Improving a minibinder against a Schleiferilactobacillus flavodoxin-like protein

How does a small helical protein cover a surface that is both oily and charged? The target here, a flavodoxin-like fold domain-containing protein from Schleiferilactobacillus, presents helices rich in tryptophan, phenylalanine and leucine, interspersed with arginines and acidic residues. A binder must shield the nonpolar groups from water without stranding the charges. All structures and binding effects described here come from computer models, not from measurement.

The target sequence: MRTLILVGHPDLRHSGTQAFLHEAAQALTNADWWDITSQAVTTPAQIAQLQGEMRRYDRLIFQFPLYWYSLPGVFKQWLDTVWTAPFVSGRPGEAPALAGKELGIVVTFSQAAEDYRLGGKEHFSLSELMRPLAALGLAAQMRLLPLFPVAQFAYMPETKRQRLLVAYAQYLSLPAGTHFADRARWFSDWLTAHASEDQEYAAWAAALAARQEQLTDLHDTLAEMRREEDDRNGG

The starting minibinder, 81 residues long: KVSFDFAVQVVITQGEVAIKESEKKGKKGITKELIKLVNELKKVLEEYSNKKTSDKTKKKLRKEMNKIILKLLDYIVEVLV

The predicted pose of the binder on its target:
Amino acid sequence: MRTLILVGHPDLRHSGTQAFLHEAAQALTNADWWDITSQAVTTPAQIAQLQGEMRRYDRLIFQFPLYWYSLPGVFKQWLDTVWTAPFVSGRPGEAPALAGKELGIVVTFSQAAEDYRLGGKEHFSLSELMRPLAALGLAAQMRLLPLFPVAQFAYMPETKRQRLLVAYAQYLSLPAGTHFADRARWFSDWLTAHASEDQEYAAWAAALAARQEQLTDLHDTLAEMRREEDDRNGG
Amino acid sequence: KVSFDFAVQVVITQGEVAIKESEKKGKKGITKELIKLVNELKKVLEEYSNKKTSDKTKKKLRKEMNKIILKLLDYIVEVLV
């Protein structure tokens, strides 16, 4: 699976939150970071080139700070330019370009997450505020991922920042329908990929693998014993 | 090249996921042990990550976290099966 992170920030280089998330994304081999302000998208050729790149990904992420209950103007202008009807809806007889791909939304903000609910300081949930973006994804026949909110990064203690980093890496790389088996497979793959970096990580990976084998062998033995007992009783 | 702090946080996150799954499956004994180990690991990691913590103390805390992690991994696998 390949993920494209479409980052829209009017002053990206001064965003501590985006710099932190950028580091997380760089640790992944299948996630590409794209600052939407880094290239002009004004000519038909530029638009077609970018649309062609988006087709190469299985998952798109709209990532931006929450400005006045919405996305920044630079991101809206980009969407107005790139989200064209032939691309989104498809030409006659053709499937829409993004159909079946996943859309995620990473929204960062300085207020408490609790402010965004009925009776909270902002009165509206983040999901309500993100509905216009959800509509763009649905128009393109995309599958919507759960919203990924990042509240008050500047005030996060180091342990919460590390939890955010893990959650974000998983948001970028886990298959849709996040069942326990998928998370367990991601975890096992992650340990294996980093085992050569440290003897302790190698020991963790080895211990996990050994325990899995042990439990698999036990289950196979119990299943064999049950079949043998059933054959005797049935016979 | 992930830092030790980050690697421990990946284990903690999987432990939390395992707690939820073990509760759903009704595995009360495993759930109790997972909660205990996850909370203990979080506490030690918080001290380890403190800027005031000496290098000598960090070495001790790292050994402690490794002991907790190895126990935790056994329970995480049991929830999977």
């Amino acid at each position: 699976m390949r993920t494209l992170i479409l980052v829209g920030h009017p002053d990206l280089r001064h965003s501590g939150t985006q710099a932190f998330l950028h580091e997380a994304a760089q640790a992944l081999t299948n996630a590409d970071w794209w600052d939407i302000t880094s290239q002009a998208v004004t000519t038909p050729a530029q638009i077609a080139q970018l649309q062609g790149e988006m087709r190469r990904y299985d998952r798109l992420i709209f990532q931006f700070p929450l400005y006045w209950y919405s996305l920044p103007g630079v991101f809206k202008q980009w969407l107005d330019t790139v989200w064209t009807a032939p691309f989104v809806s498809g030409r006659p007889g053709e499937a829409p370009a993004l159909a079946g791909k996943e859309l995620g939304i990473v929204v960062t903000f300085s207020q408490a997450a609790e402010d965004y609910r009925l009776g909270g300081k902002e009165h509206f949930s983040l999901s309500e505020l993100m509905r216009p973006l959800a509509a763009l994804g649905l128009a393109a026949q995309m599958r919507l991922l759960p919203l990924f909110p990042v509240a008050q990064f500047a005030y996060m203690p180091e342990t919460k920042r590390q939890r955010l980093l893990v959650a974000y890496a998983q948001y970028l790389s886990l298959p849709a329908g996040t069942h326990f088996a998928d998370r367990a497979r991601w975890f096992s793959d992650w340990l294996t990929a980093h085992a050569s970096e440290d003897q302790e990580y190698a020991a963790w990976a080895a211990a996990l693998a050994a325990r899995q084998e042990q439990l698999t062998d036990l289950h196979d033995t119990l299943a064999e014993m049950r079949r043998e007992e059933d054959d005797r009783n049935g016979g | 090249k992930v830092s030790f702090d980050f690697a421990v946080q990946v284990v903690i996150t999987q432990g939390e996921v395992a707690i939820k799954e073990s509760e759903k499956k009704g595995k009360k004994g495993i759930t109790k042990e997972l909660i205990k180990l996850v909370n203990e690991l979080k506490k030690v990691l918080e001290e380890y990550s403190n800027k005031k913590t000496s290098d000598k103390t960090k070495k001790k805390l790292r050994k402690e976290m490794n002991k907790i992690i190895l126990k935790l991994l056994d329970y995480i696998v049991e929830v999977l099966v």

The binder meets the target mainly through its first and third helices. Its Phe6, Val10 and Val11 lie against a nonpolar surface that includes the target's Val166, Phe187 and Trp190, while its Ile69, Leu73 and Val77 run along the target helix carrying Trp204 and Leu208. Throughout, residues numbered up to 81 are the binder's and higher numbers are the target's. Each trial modifies the incumbent, the best design so far, and is judged against it.

Trial 1 puts isoleucine in place of Glu21 and phenylalanine in place of Leu70. Predicted binding is much weaker. Ile21 still meets the target's Phe180, and Phe70 presses against Ala203, Trp204 and Ala207, which leucine only grazed. However, the binder's Leu73 loses Leu208, and other contacts fall away too. The bulky ring may displace the third helix, though either substitution could be responsible.

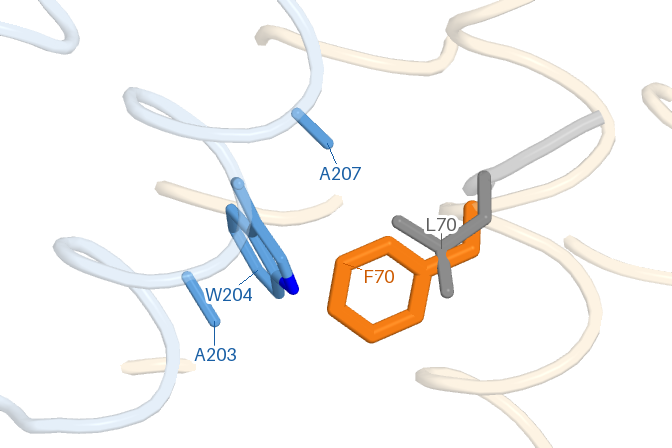
Phenylalanine (orange) in place of the binder's Leu70 (gray), with target residues Ala203, Trp204 and Ala207 (blue). Throughout, dashed lines are the polar contacts of just the one model drawn; the text goes by what most predictions agree on, which may be fewer bonds.

Trial 2, methionine in place of Glu46, is predicted to be neutral. This position on the second helix only brushes the target's Thr159 with either side chain, so a nonpolar residue probably finds little to bury. The starting design remains the incumbent.

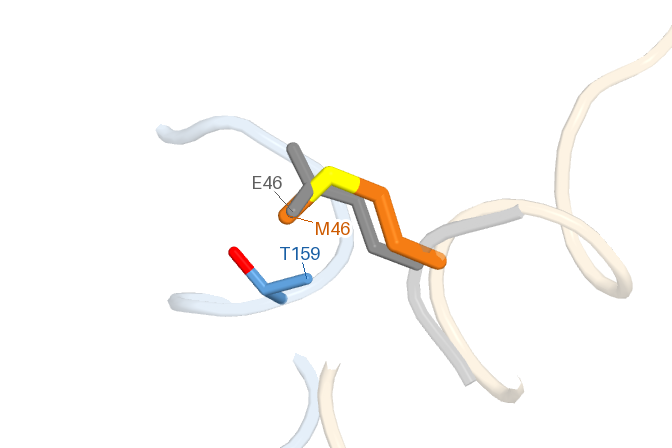
Methionine in place of Glu46, with the target's Thr159.

Trial 3 puts threonine in place of Val2 and isoleucine in place of Leu70, with no appreciable change in predicted binding. In the N-terminal loop, Thr2 trades nonpolar contact with the target's His194 and Tyr201 for hydrogen bonds to His194 and Glu197, perhaps an even exchange. Ile70 settles against Trp204. Neither is kept.

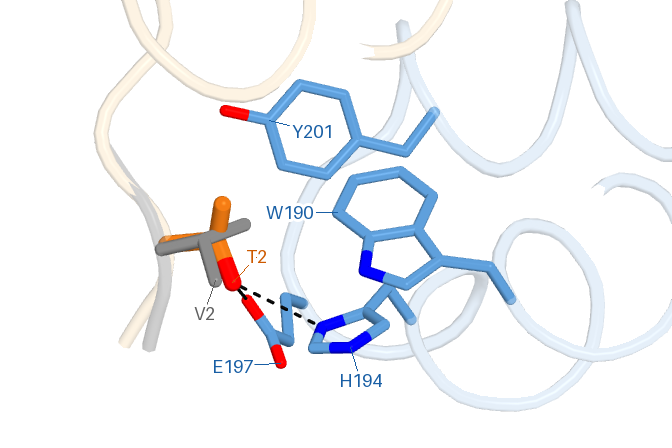
Threonine in place of Val2, with the target's Trp190, His194, Glu197 and Tyr201.

In trial 4, isoleucine in place of Leu73 and glutamine in place of Leu80 are together predicted to improve binding. Ile73 gives up the target's Phe187, gains Ala207, and stays against Trp204 and Leu208. Gln80 touches Phe180 and Ala184, as leucine did. Isoleucine's branching may fit this helix better, or a polar amide may suit the binder's end, but the effects cannot be separated. Both enter the incumbent.

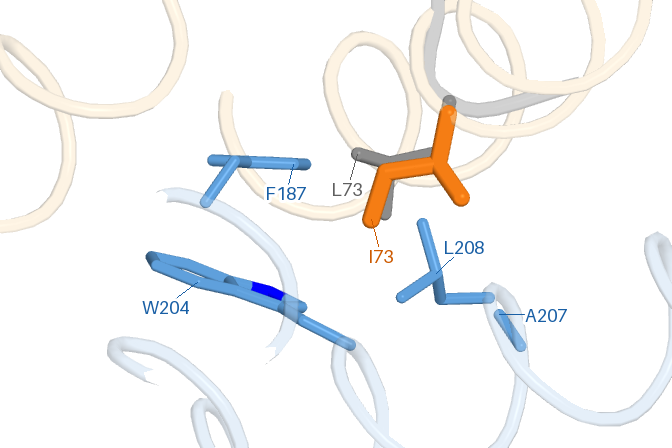
Isoleucine in place of Leu73, with the target's Phe187, Trp204, Ala207 and Leu208.

Trial 5 tests proline in place of Asp74, which is predicted to be harmless. Both residues rest against the target's Arg211, although the binder's Asn66 now loses its hydrogen bond to Glu200. Proline usually disrupts helices, and may be tolerated because the third helix ends soon afterward. The incumbent stands.

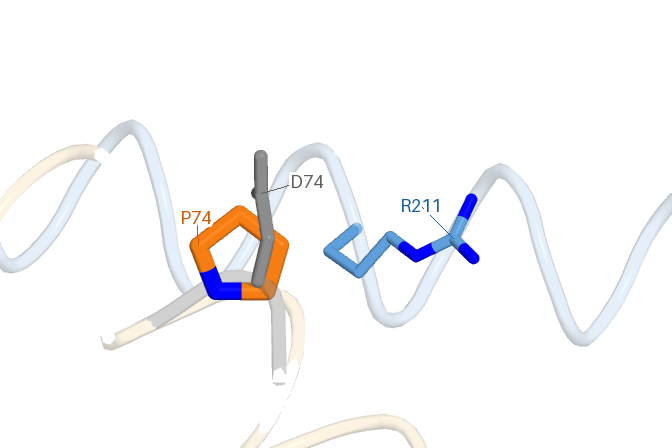
Proline in place of Asp74, with the target's Arg211.

Trial 6 combines alanine in place of Glu21 with arginine in place of Gln80, and the pair is predicted to be deleterious. Both positions still touch the target's Phe180, and Arg80 keeps Ala184, so the contacts offer no explanation. One possibility is charge: removing an acid and adding a base may not suit a site bearing several arginines.

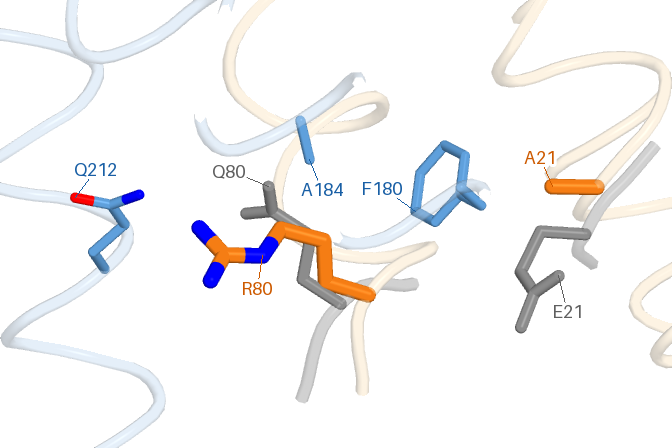
Arginine in place of Gln80 and alanine in place of Glu21, with the target's Phe180, Ala184 and Gln212.

With glutamate in place of Gln9, trial 7 leaves predicted binding about the same. This first-helix residue stays against the target's Gln162 and Arg163 but lets go of Val166. No salt bridge to the arginine appears, a reminder that neighboring opposite charges need not pair. Glutamine stays.

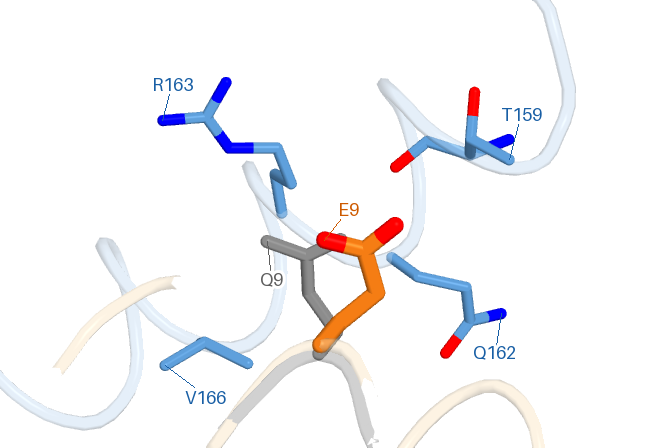
Glutamate in place of Gln9, with the target's Thr159, Gln162, Arg163 and Val166.

Trial 8, lysine in place of Glu46, is predicted to be neutral and is set aside. Lysine, like glutamate, merely skims the target's Thr159. With acidic, basic and nonpolar side chains faring alike, this position appears peripheral in these designs.

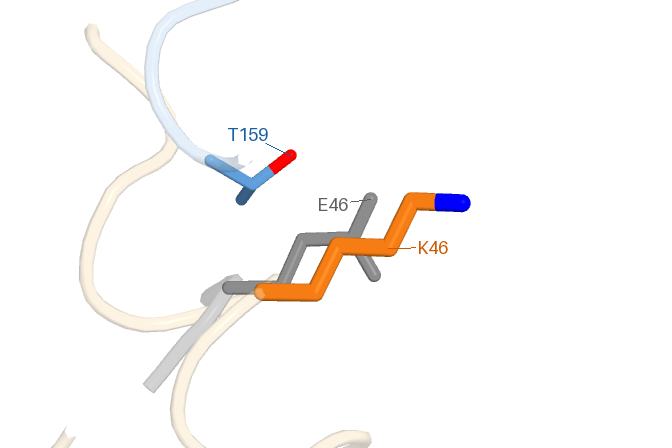
Lysine in place of Glu46, with the target's Thr159.

Trial 9 puts arginine in place of Ala18 and phenylalanine in place of Val81. This is predicted to impair binding. Arg18 makes fuller contact with the target's Phe180, while the terminal Phe81 leaves Leu215 for Thr216 and His219. Meanwhile the binder's Glu78 loses its salt bridge to Arg211, and Ala7 loses Trp190. The larger side chains seem to reach new partners at the cost of shifting the binder.

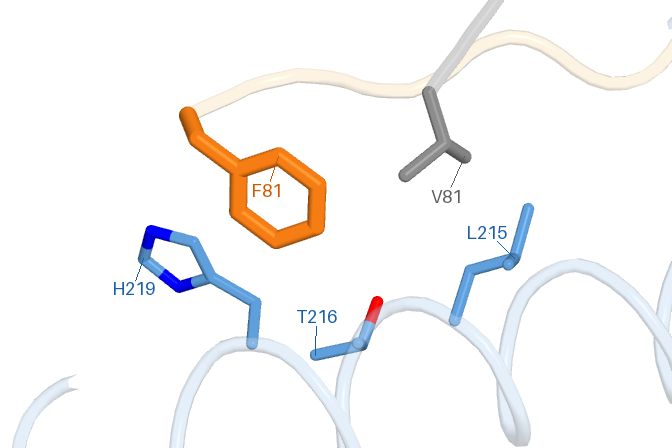
Phenylalanine in place of Val81, with the old binder laid onto the new pose and the target's Leu215, Thr216 and His219.

Trial 10 introduces aspartate in place of both Glu21 and Glu78, and predicted binding is essentially unchanged. Asp21 remains against the target's Phe180, and Asp78 loses Leu215 but preserves the salt bridge to Arg211. Charge may matter more than length at these positions. The incumbent keeps its glutamates.

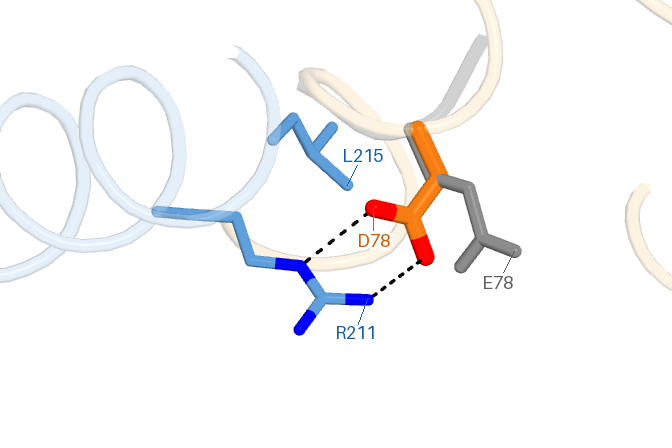
Aspartate in place of Glu78, with the target's Arg211 and Leu215.

For trial 11, leucine in place of Val10 and tyrosine in place of Arg62 make predicted binding weaker. Leu10 meets the same target residues as valine: Val166, Trp186, Phe187 and Trp190. Tyr62, on the third helix, cannot reproduce arginine's salt bridges to Asp198 and Glu200, and nearby Asn66 loses its hydrogen bond to Glu200. The broken charge pairing is a plausible cause, as is crowding at position 10.

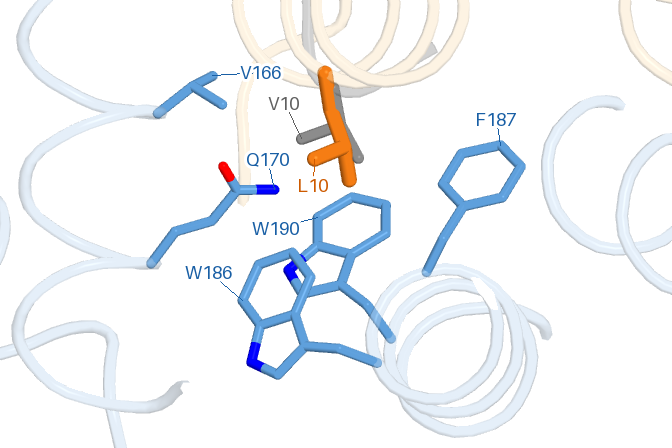
Leucine in place of Val10, with the target's Val166, Gln170, Trp186, Phe187 and Trp190.

Trial 12, tyrosine in place of Phe6, is predicted to be beneficial. The ring keeps its place against the target's Leu165, Val166 and Trp190, and elsewhere the binder's Glu46 gains a hydrogen bond to Thr159. The hydroxyl has no evident partner, so the contacts leave the gain largely unexplained, although tyrosine can suit a partly exposed aromatic position. Tyr6 joins the incumbent.

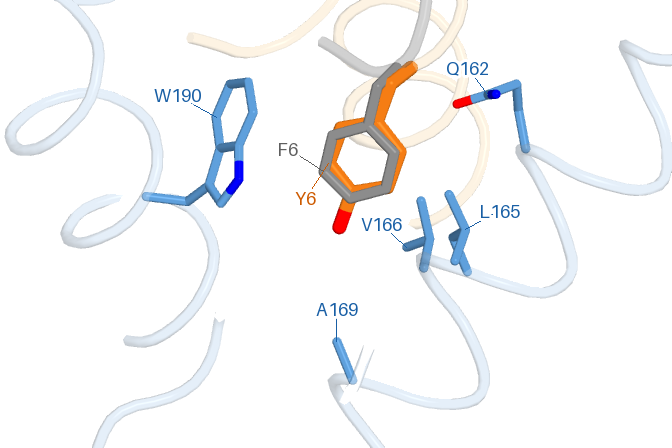
Tyrosine in place of Phe6, with the target's Gln162, Leu165, Val166, Ala169 and Trp190.

In trial 13, aspartate in place of Ser3 and lysine in place of Glu78 are predicted to be harmful. Asp3 retains the backbone hydrogen bond to the target's Tyr201. Lys78 forfeits the salt bridge to Arg211, which passes to the binder's Asp74, and Val77 slips off Leu208. Since aspartate was tolerated at position 78, charge reversal is the likelier cause, though it is not tested alone.

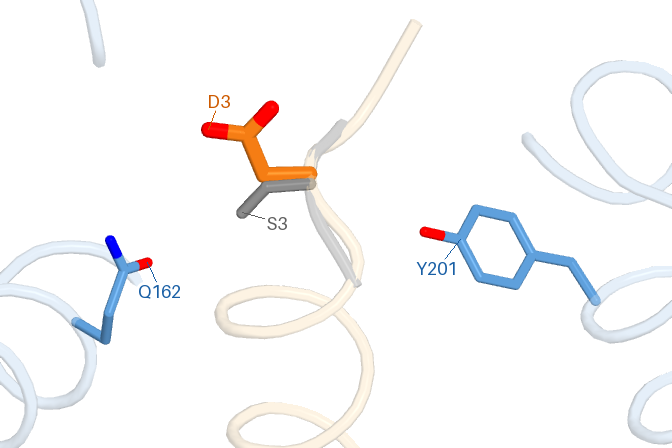
Aspartate in place of Ser3, with the target's Gln162 and Tyr201.

Trial 14 puts threonine in place of Asp74, with a neutral predicted effect. Threonine lies more closely against the target's Arg211 than the incumbent's aspartate does, but is not retained. Together with the proline result, this suggests that position 74 needs no charge, perhaps because Glu78 already partners the arginine.

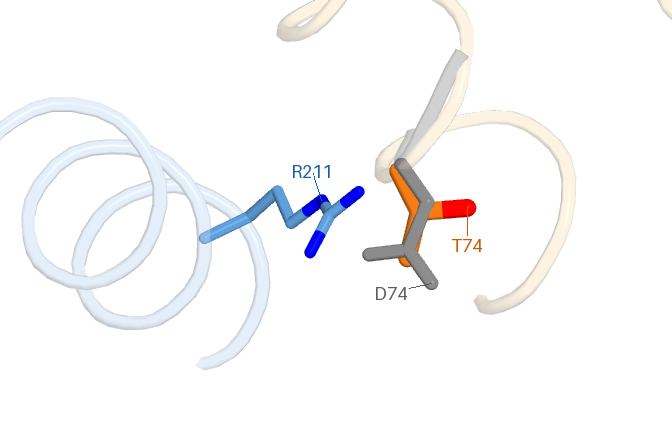
Threonine in place of Asp74, with the target's Arg211.

Trial 15 pairs tyrosine in place of Val10 with isoleucine in place of Asn66, and is predicted to impair binding severely. The modelled complex is too uncertain for its contacts to be interpreted. In the incumbent, Val10 nestles among the target's aromatic rings, where tyrosine may not fit, and Asn66 makes a hydrogen bond to Trp204 that an isoleucine side chain cannot. Either change could account for the loss.

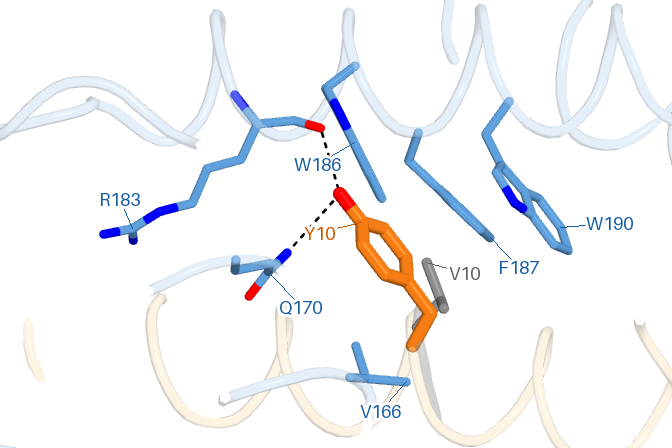
Tyrosine in place of Val10, with the target's Val166, Gln170, Arg183, Trp186, Phe187 and Trp190.

Isoleucine in place of Val2, in trial 16, is predicted to be harmless. It keeps the target's Trp190 and His194 but loses Tyr201 and the backbone hydrogen bonds to Glu197 and Tyr201. As with threonine, this loop seems able to rearrange at little cost. Valine remains.

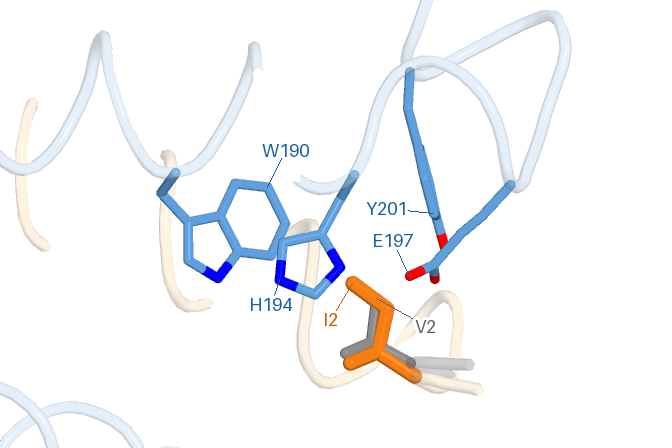
Isoleucine in place of Val2, with the target's Trp190, His194, Glu197 and Tyr201.

Trial 17 puts alanine in place of Val17, and predicted binding is stronger. Alanine keeps contact with the target's Phe180 and releases Arg183, which the binder's Gln14 now meets, while Ala18 closes onto Phe180. A smaller side chain may let the first helix sit closer, and alanine also favors helical structure more than valine does. This design becomes the incumbent.

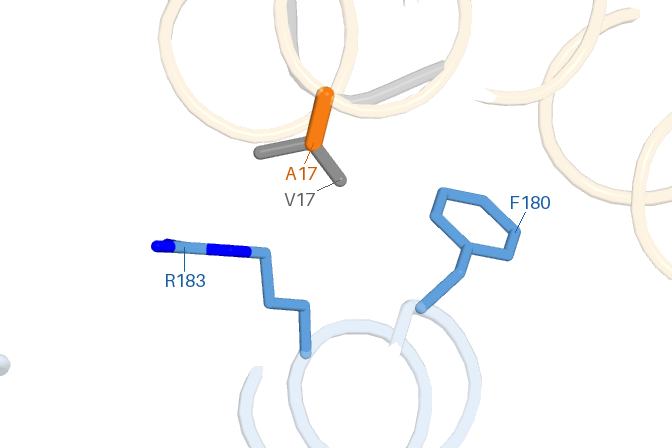
Alanine in place of Val17, with the target's Phe180 and Arg183.

In trial 18, isoleucine in place of Asp5 and alanine in place of Val79 are predicted to be helpful. Aspartate scarcely reached the target's Gln162, whereas Ile5 lies against both Gln162 and Thr159, and removes a negative charge near Glu158. Ala79 largely withdraws from Phe180. The binder's Thr13 gains a hydrogen bond to Arg163 and Leu45 reaches Thr159, while Val2 and Ser3 lose their backbone bonds to Tyr201. A closer fit along the first helix may outweigh these losses, though credit belongs to the pair. Both are kept.

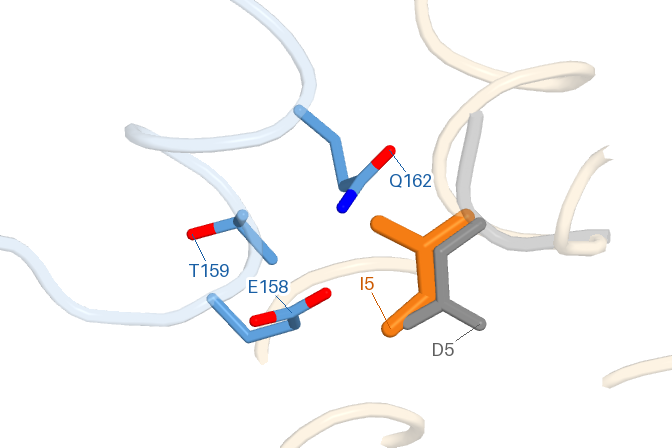
Isoleucine in place of Asp5, with the target's Glu158, Thr159 and Gln162.

The best design overall carries Ile5, Tyr6, Ala17, Ile73, Ala79 and Gln80. Its interface is modelled with confidence, and its predicted binding is much stronger than that of the starting design.

Its sequence: KVSFIYAVQVVITQGEAAIKESEKKGKKGITKELIKLVNELKKVLEEYSNKKTSDKTKKKLRKEMNKIILKLIDYIVEAQV

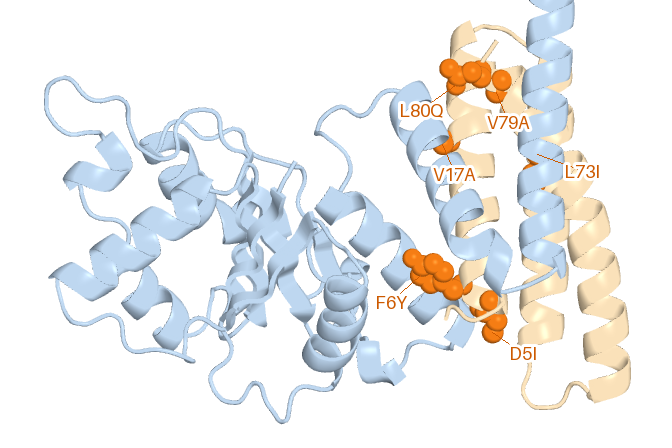
The final complex, with the target in pale blue, the binder in pale orange and the side chains that differ from the start as orange spheres.

For this target, the predictions favor a closely fitted nonpolar core. On the binder's first helix, that means tyrosine at position 6 against the target's Leu165, Val166 and Trp190, compact valines at 10 and 11 against Phe187, and alanine at 17 beside Phe180. On the third helix, aliphatic residues at 69, 73 and 77 cover the stretch from Trp204 to Leu215. Isoleucine at 5 with alanine at 79, and isoleucine at 73 with glutamine at 80, are favored as pairs.

Around that core, the preferred designs keep Arg62 facing the target's Asp198 and Glu200, Asn66 hydrogen bonded to Trp204, and acidic residues at 21 and 78, the latter paired with Arg211. Positions 2, 9, 46 and 74 tolerate the replacements tried. The predictions discourage larger side chains at 10, added bulk at 18, 70 and 81, a positive charge at 78 or 80, and loss of the polar groups at 21, 62 and 66, although each of these warnings rests on substitutions made in pairs.